# A nanobody against ribosomal protein bS6

The starting design was a 120-residue nanobody modelled against bS6, a protein of the small subunit of the bacterial ribosome.

Target sequence: MNECVKACPWEGVRTLAKRQYEAILILNPNVTEEELGTVQERVLNQIAVRGGEVSRVDTWGRRRMFYPIKHSRDGHYVICHFVADAPAIKLIENNWRITDGLLRHLVVRLGDA

Starting nanobody: EVQLVESGGGLVQPGGSLTLSCAASGSIFWFNYTAWYRQAPGKKRELVAGITSRGSTKYMDSVKGRFTISRDNAKNSVYLQMNSLRAEDTAVYYCAAGWKIIGKVSYNYWGQGTLVTVSS

Predicted starting complex, target first:
């Protein structure tokens, strides 16, 4: 395994195996709009840190949540599309789980990039 | 959905000034980066100036000291003050907005453009 790492064919396949994803990101709406933008920026940057490339960000704004989280009945909904390696998704979601101001995330695979 | 509407273009003599405006529908905090691009006939579209939601600015070299980008959060607007205009500044100017994400900008919204003509 060690001697194969740089010469193994699956390294090339991994760099070519980008997939299209949609993330639904629900932010804490009980902050100023400026703070909300700052949290949104941080959350999106975590995609890029893991090698993802954001192609679209749609801001839906304040919406009622099906399940209140951390005593919040509403959330600020952001929908983004991005391309990333499948293994990166777990790492991105791990970062999102510990991000202050992000109440919930849902990632759905849309297809191959 | 955010829509961007440019205004303020027109005909001006060399050395003159114009102020371009870009009004956003909805909140300008729904994106963290706004920029002005221009495209002259026969040329590629090029970045003129950009501004982040925190006020950090960037300018192409040929406009530094002549153009100033600014934002007015209360009016959901971004402005480009163009002074000391030259014939080379003649172009259609486009407002674009989106997200600056670690070394990349993803533009989600583009205006339809406003024409600036600098001629004697």
């Amino acid at each position: 395994m060690n001697e194969c790492v740089k010469a193994c064919p699956w390294e090339g396949v991994r760099t070519l195996a980008k997939r299209q994803y949609e993330a639904i990101l629900i932010l804490n709406p009980n902050v100023t709009e400026e703070e909300l933008g700052t949290v949104q920026e941080r959350v999106l940057n975590q995609i890029a840190v893991r090698g993802g490339e954001v192609s679209r960000v749609d801001t839906w704004g304040r919406r009622r949540m099906f399940y209140p989280i951390k005593h919040s009945r509403d959330g600020h909904y952001v929908i983004c599309h991005f391309v990333a390696d499948a293994p990166a998704i777990k790492l991105i979601e791990n970062n999102w789980r510990i991000t202050d101001g992000l109440l919930r995330h849902l990632v759905v695979r849309l297809g191959d990039a | 959905e955010v829509q961007l509407v440019e205004s303020g273009g027109g005909l001006v003599q060399p050395g003159g000034s114009l102020t371009l405006s870009c009004a956003a529908s909805g909140s300008i905090f729904w994106f963290n980066y706004t920029a002005w691009y221009r495209q002259a006939p026969g040329k590629k579209r090029e970045l003129v100036a950009g501004i982040t939601s925190r006020g950090s600015t960037k300018y192409m070299d040929s406009v530094k000291g002549r153009f100033t980008i600014s934002r007015d959060n209360a009016k959901n607007s971004v402005y480009l003050q163009m002074n000391s205009l030259r014939a080379e500044d003649t172009a259609v100017y486009y407002c674009a907005a989106g997200w600056k994400i670690i070394g990349k900008v993803s533009y989600n919204y583009w205006g339809q453009g406003t024409l600036v003509t600098v001629s004697s």

All structures and changes in binding were computed predictions, not laboratory measurements. Residues are numbered sequentially along each chain, without an antibody scheme.

The nanobody straddled a helical surface and the neighbouring strands. In CDR1, Ser27, Phe29 and Asn32 met the target's helical glutamates, while Trp30 lay on a strand. Arg54 of CDR2 formed a salt bridge with target Glu41. CDR3 set Trp99 and Ile101 around target Leu44 and paired Lys104 with target Glu53. Each variant was made from the best design so far, called the working design.

## 1. Trp99Tyr and Asn108Glu

Predicted affinity fell after Trp99Tyr and Asn108Glu. In CDR3, Trp99 had spanned target Gln40, Glu41, Leu44 and Val57, while Asn108 grazed Arg56 and Val57. The variant could not be placed reliably. The smaller ring, the added charge or both may have been responsible.

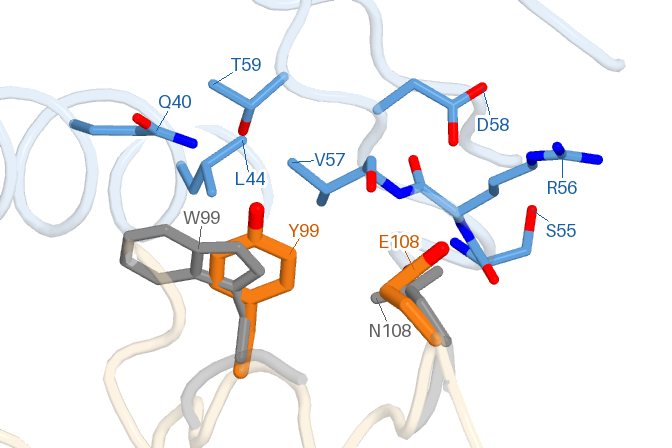
Trp99Tyr and Asn108Glu laid onto the earlier pose, with old side chains gray, new ones orange, and target residues including Gln40, Leu44 and Val57 blue. Each close-up shows one of several predicted models, with close polar atoms joined by dashes; only those that persist from model to model count as bonds in the text.

## 2. Tyr109Phe

The Tyr109Phe variant was predicted to engage the target less strongly than the working design did. Tyr109 in CDR3 had only brushed target Thr59, yet removing its hydroxyl left the binding mode uncertain, suggesting a role for a polar group beside this strand.

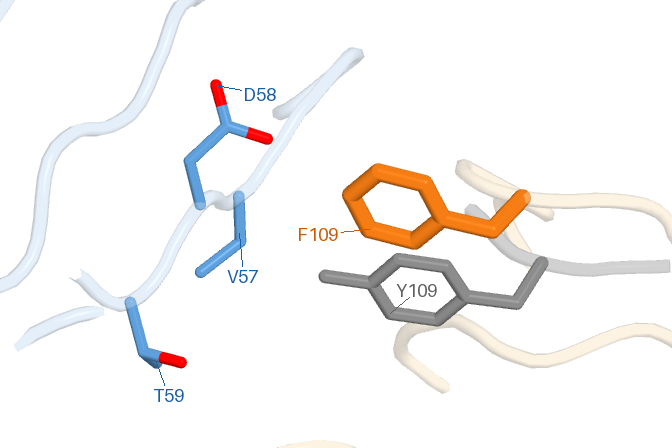
Tyr109Phe beside target Val57, Asp58 and Thr59.

## 3. Ser106Arg

Between the working design and the Ser106Arg variant, the better predicted binder was the working design. Ser106 in CDR3 had hydrogen-bonded to the backbone of target Ser55, and the variant gave no dependable complex. Arginine was probably too long for so close an approach.

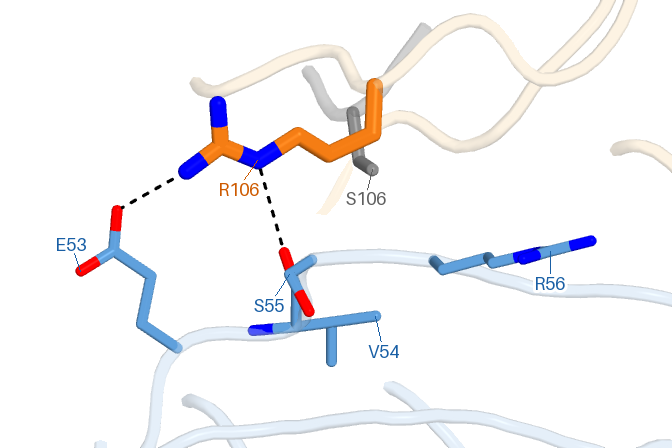
Ser106Arg beside target Glu53 through Arg56.

## 4. Trp30Leu

After Trp30Leu, the computed affinity was lower. The CDR1 tryptophan had rested on target Thr59 and Gly61, whereas the leucine variant had no well-defined placement. Glycine leaves backbone exposed, which a flat ring may cover better than a branched side chain.

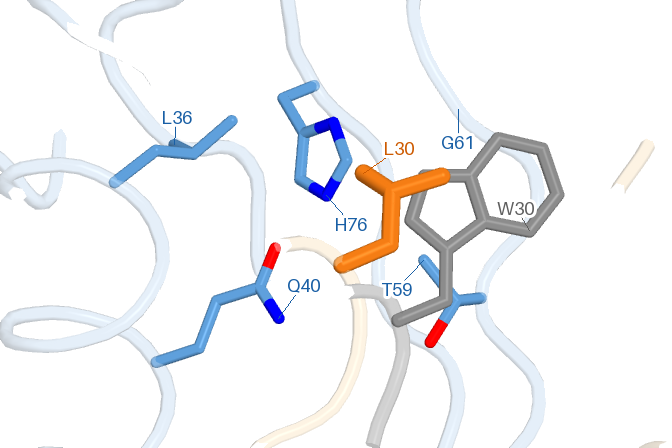
Trp30Leu near target Thr59, Gly61 and His76.

## 5. Asn32Phe

Modelled affinity declined with Asn32Phe. Asn32 in CDR1 had donated a hydrogen bond to target Glu41, which a phenyl ring cannot do. The variant's position was uncertain, but nonpolar bulk beside a carboxylate was a plausible liability.

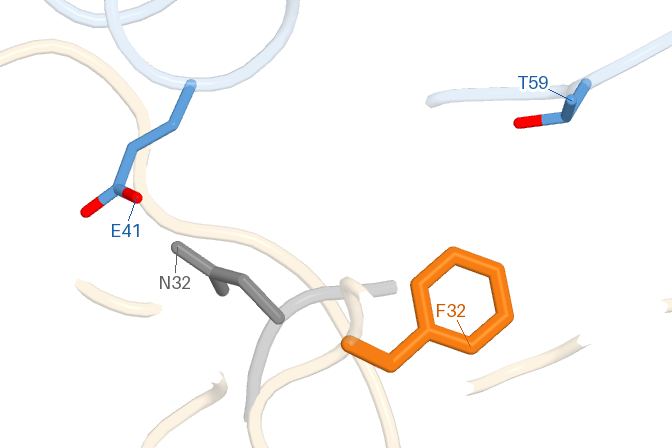
Asn32Phe laid onto the earlier pose, with target Glu41 and Thr59.

## 6. Phe29Met

The Phe29Met variant bound less strongly than the working design in the prediction. The CDR1 ring had lain against target Glu33 and Glu34, whose methylene groups offer some nonpolar surface. Methionine gave no convincing complex, so hydrophobicity alone seemed insufficient.

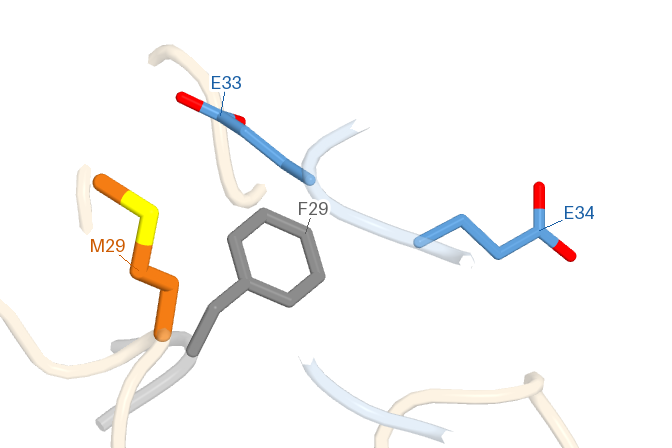
Phe29Met beside target Glu33 and Glu34.

## 7. Phe29Asn

Set against Phe29Asn, the working design was the stronger predicted binder. A small amide replaced the ring that had covered target Glu33 and Glu34, and no reliable arrangement emerged. Together with the methionine result, this suggested a need for a broad, flat side chain.

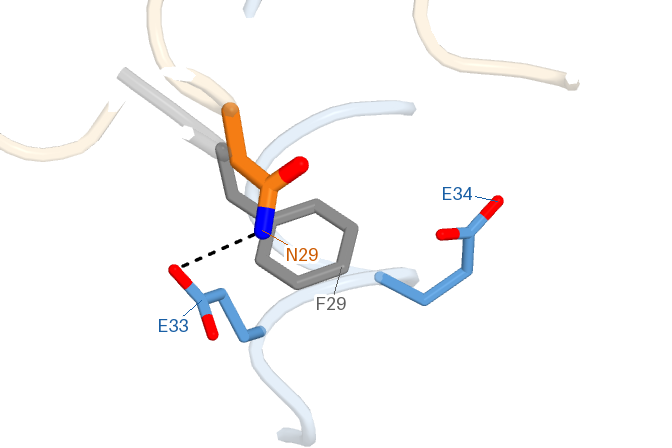
Phe29Asn beside target Glu33 and Glu34.

## 8. Ser27Arg

After Ser27Arg, the expected affinity was lower. Ser27 in CDR1 had hydrogen-bonded to target Glu33. Arginine could in principle form a salt bridge there, but the variant's orientation was unresolved. Fit may have mattered more than complementary charge.

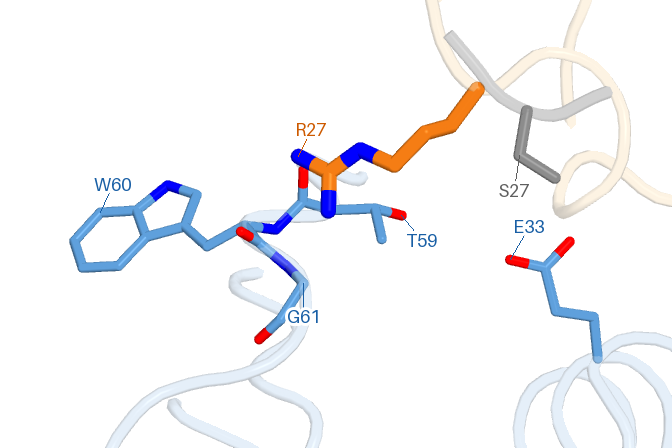
Ser27Arg laid onto the earlier pose, with target Glu33 and Thr59 through Gly61.

## 9. Lys100His

Predicted affinity was essentially unchanged by Lys100His. Lys100 in CDR3 had skimmed target Asn45, and histidine made no consistent contact, so the side chain apparently contributed little. The working design kept lysine.

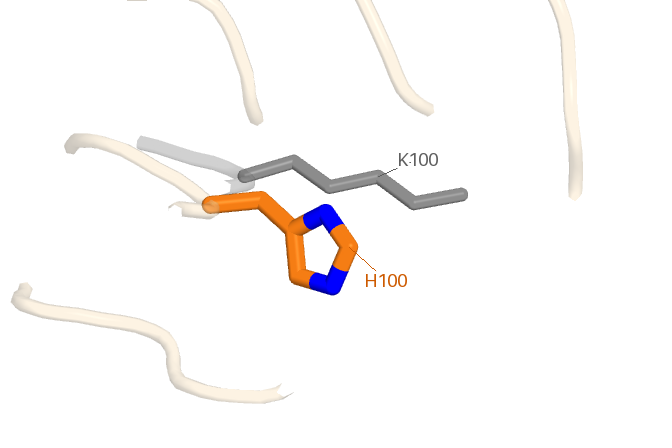
Lys100His, with no target residue close enough to be drawn.

## 10. Ser27Lys

The Ser27Lys variant was computed to hold the target less strongly than the working design did. It gave up the hydroxyl that had bonded to target Glu33 and could not be positioned with confidence. Like arginine, lysine seemed too long to substitute for serine.

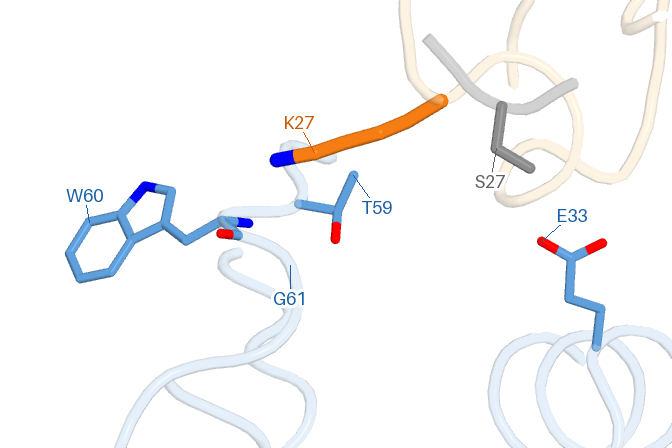
Ser27Lys with target Glu33 and Thr59 through Gly61.

## 11. Ile101Phe

Of the working design and the Ile101Phe variant, neither was the clearly better predicted binder. Ile101 in CDR3 had nestled against target Leu44, Asn45 and Val54. Phenylalanine kept the nonpolar partners but lost Asn45. The patch appeared to tolerate a ring without rewarding it, and isoleucine stayed.

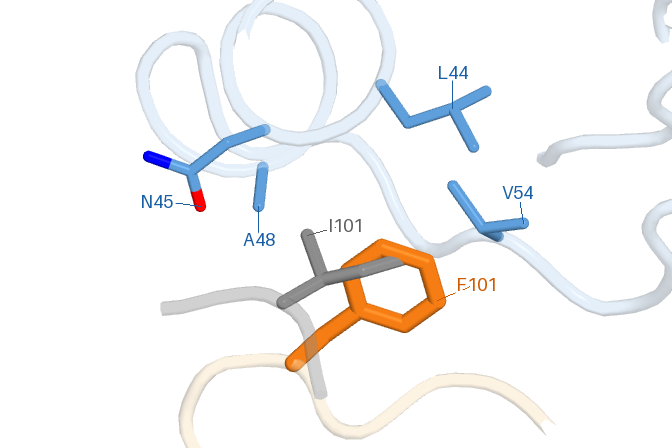
Ile101Phe among target Leu44, Asn45, Ala48 and Val54.

## 12. Ile101Leu

After Ile101Leu, the predicted affinity was higher, and the variant became the working design. Leucine retained the contacts with target Leu44, Asn45 and Val54. Elsewhere, binder Asn108 settled against target Val57, while binder Asn32 lost its hydrogen bond to Glu41. Since leucine and isoleucine are isomers, the gain probably reflected a better-fitting shape between helix and strand.

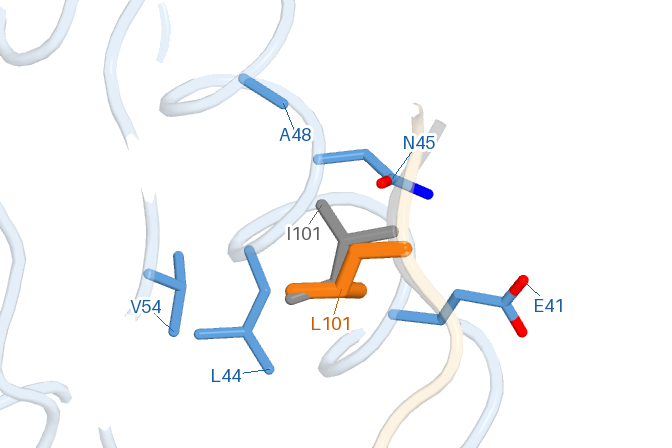
Ile101Leu among target Glu41, Leu44, Asn45, Ala48 and Val54.

## 13. Ser27Arg with Leu101 present

Computed affinity dropped when Ser27Arg was made in the new working design. Serine now only grazed target Glu33, and arginine found no steady partner. The binder also lost the packing of Phe29 against target Glu34 and of Trp99 against Glu41, along with a hydrogen bond from the Trp30 backbone to target Thr59. The long side chain may have disturbed how the loops sat.

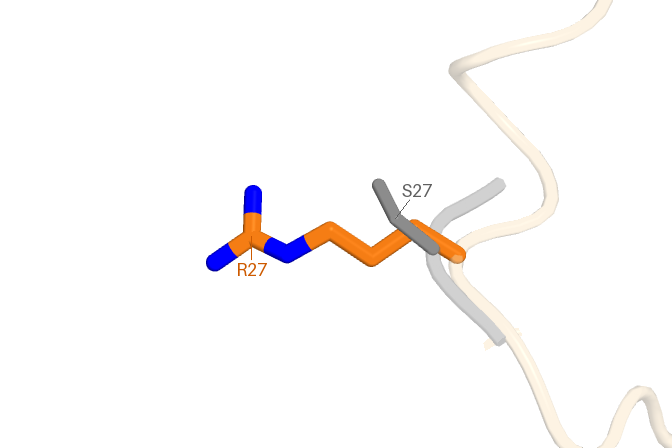
Ser27Arg with the old binder laid onto the new pose and no target residue close enough to be drawn.

## 14. Ile102Tyr

The Ile102Tyr variant was predicted to engage the target far less strongly than the working design did. Ile102 in CDR3 had leaned on target Asn45 and bonded to it through its own backbone. Tyrosine yielded no trustworthy complex, perhaps because its ring found too little room against the helix.

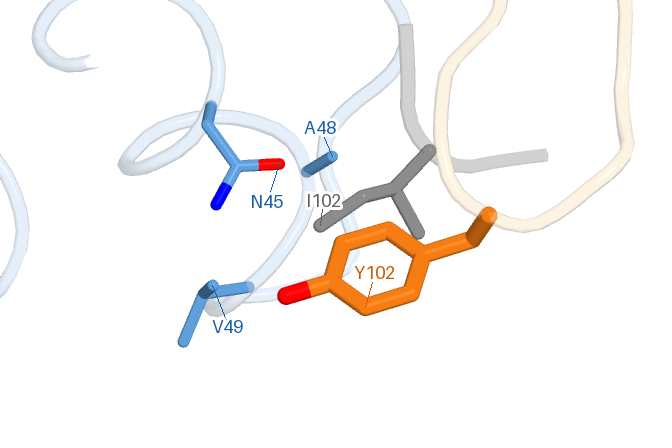
Ile102Tyr near target Asn45, Ala48 and Val49.

## 15. Ile102Gly

Between the working design and the Ile102Gly variant, the better modelled binder was the variant, which was carried forward. Glycine gave up isoleucine's hold on target Asn45, only brushing it and Ala48, and the backbone bond from binder Trp30 to target Thr59 disappeared. However, binder Asn32 regained its hydrogen bond to target Glu41 and also packed against it. A smaller, more flexible residue may have let the nanobody settle more favorably overall.

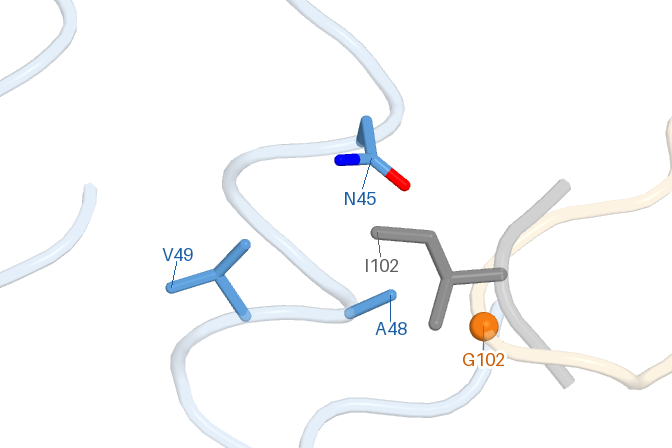
Ile102Gly near target Asn45, Ala48 and Val49.

## 16. Phe29His and Gly102Thr

After Phe29His and Gly102Thr, the expected affinity was lower. Histidine still lay against target Glu33 and Glu34, threonine hydrogen-bonded to target Asn45, and binder Tyr109 gained a bond to the backbone of target Thr59. These contacts did not explain the decline, and neither swap could be singled out.

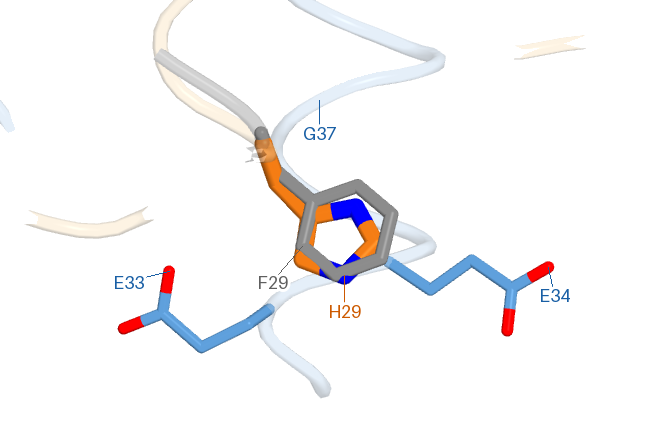
Phe29His beside target Glu33, Glu34 and Gly37.

## 17. Ser106Thr and Asn108Ser

Predicted affinity improved with Ser106Thr and Asn108Ser, and both CDR3 swaps were kept. Like serine, Thr106 rested against target Ser55, but its hydrogen bond moved from the backbone of Ser55 to that of Val54. Ser108 bonded to the backbone of target Val57, a residue that asparagine had simply lain against. Binder Tyr109 also gained a bond to the backbone of target Thr59. This row of hydroxyls appeared well matched to the strand, though the credit belonged to the swaps as a pair.

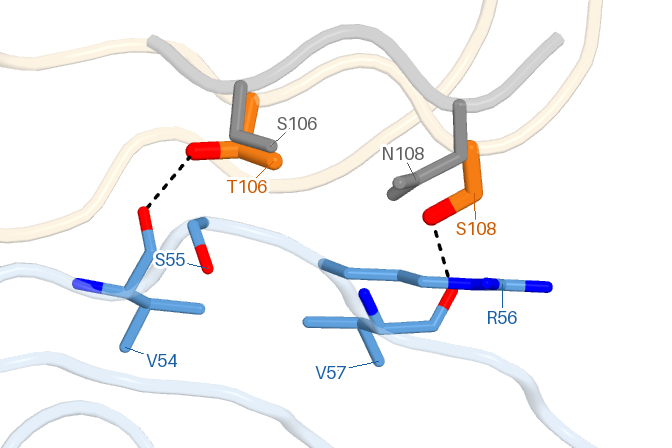
Ser106Thr and Asn108Ser along target Val54 through Val57.

## 18. Trp30Ser

The Trp30Ser variant was modelled as binding less strongly than the working design. Tryptophan had covered target Thr59, Gly61 and His76, whereas serine scarcely reached Gln40 and Thr59. Binder Tyr109 also lost its bond to the target backbone. As with leucine, the smaller side chain seemed unable to replace the broad indole surface.

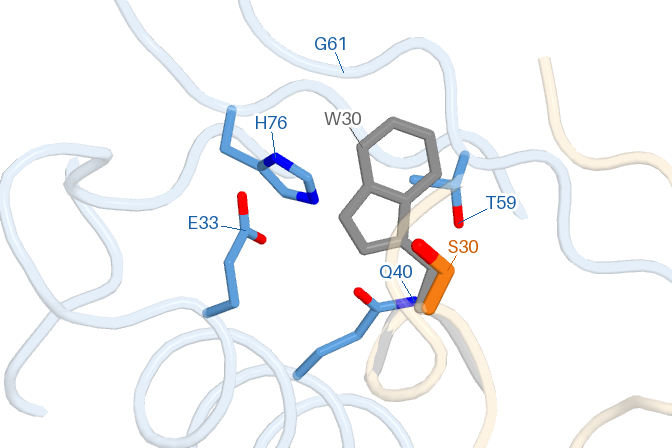
Trp30Ser near target Gln40, Thr59, Gly61 and His76.

## What the target asked of a binder

The best design carried Ile101Leu, Ile102Gly, Ser106Thr and Asn108Ser. It was predicted to bind far better than the start, with a confidently modelled interface.

Final nanobody: EVQLVESGGGLVQPGGSLTLSCAASGSIFWFNYTAWYRQAPGKKRELVAGITSRGSTKYMDSVKGRFTISRDNAKNSVYLQMNSLRAEDTAVYYCAAGWKLGGKVTYSYWGQGTLVTVSS

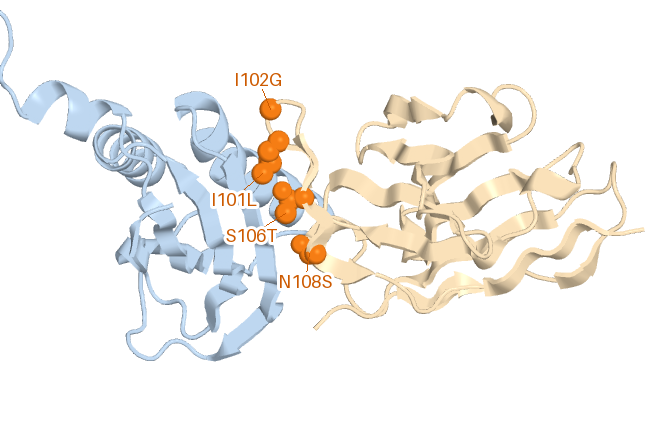
The whole final complex, with the target pale blue, the binder pale orange and side chains that differ from the start as orange spheres.

The predictions favored a nonpolar centre, with binder Trp99 and Leu101 covering target Leu44, Val54 and Val57. Leucine outperformed isoleucine at 101, where phenylalanine added nothing, and glycine was the best residue tried at 102. Along the target strand, the favored design offered hydroxyls to the backbone from Thr106, Ser108 and Tyr109.

In CDR1, the predictions preferred the aromatic rings of Phe29 and Trp30, flanked by small, polar Ser27 and Asn32 facing target Glu33 and Glu41. Salt bridges from binder Arg54 to target Glu41 and from binder Lys104 to target Glu53 completed the interface, although no variant tested them.

The predictions disfavored long cationic side chains at binder positions 27 and 106, bulky rings at 32 and 102, removal of the rings at 29 and 30, and loss of the hydroxyl at 109. Despite the many glutamates at this site, close fit and well-placed hydrogen bonds appeared more useful than added positive charge.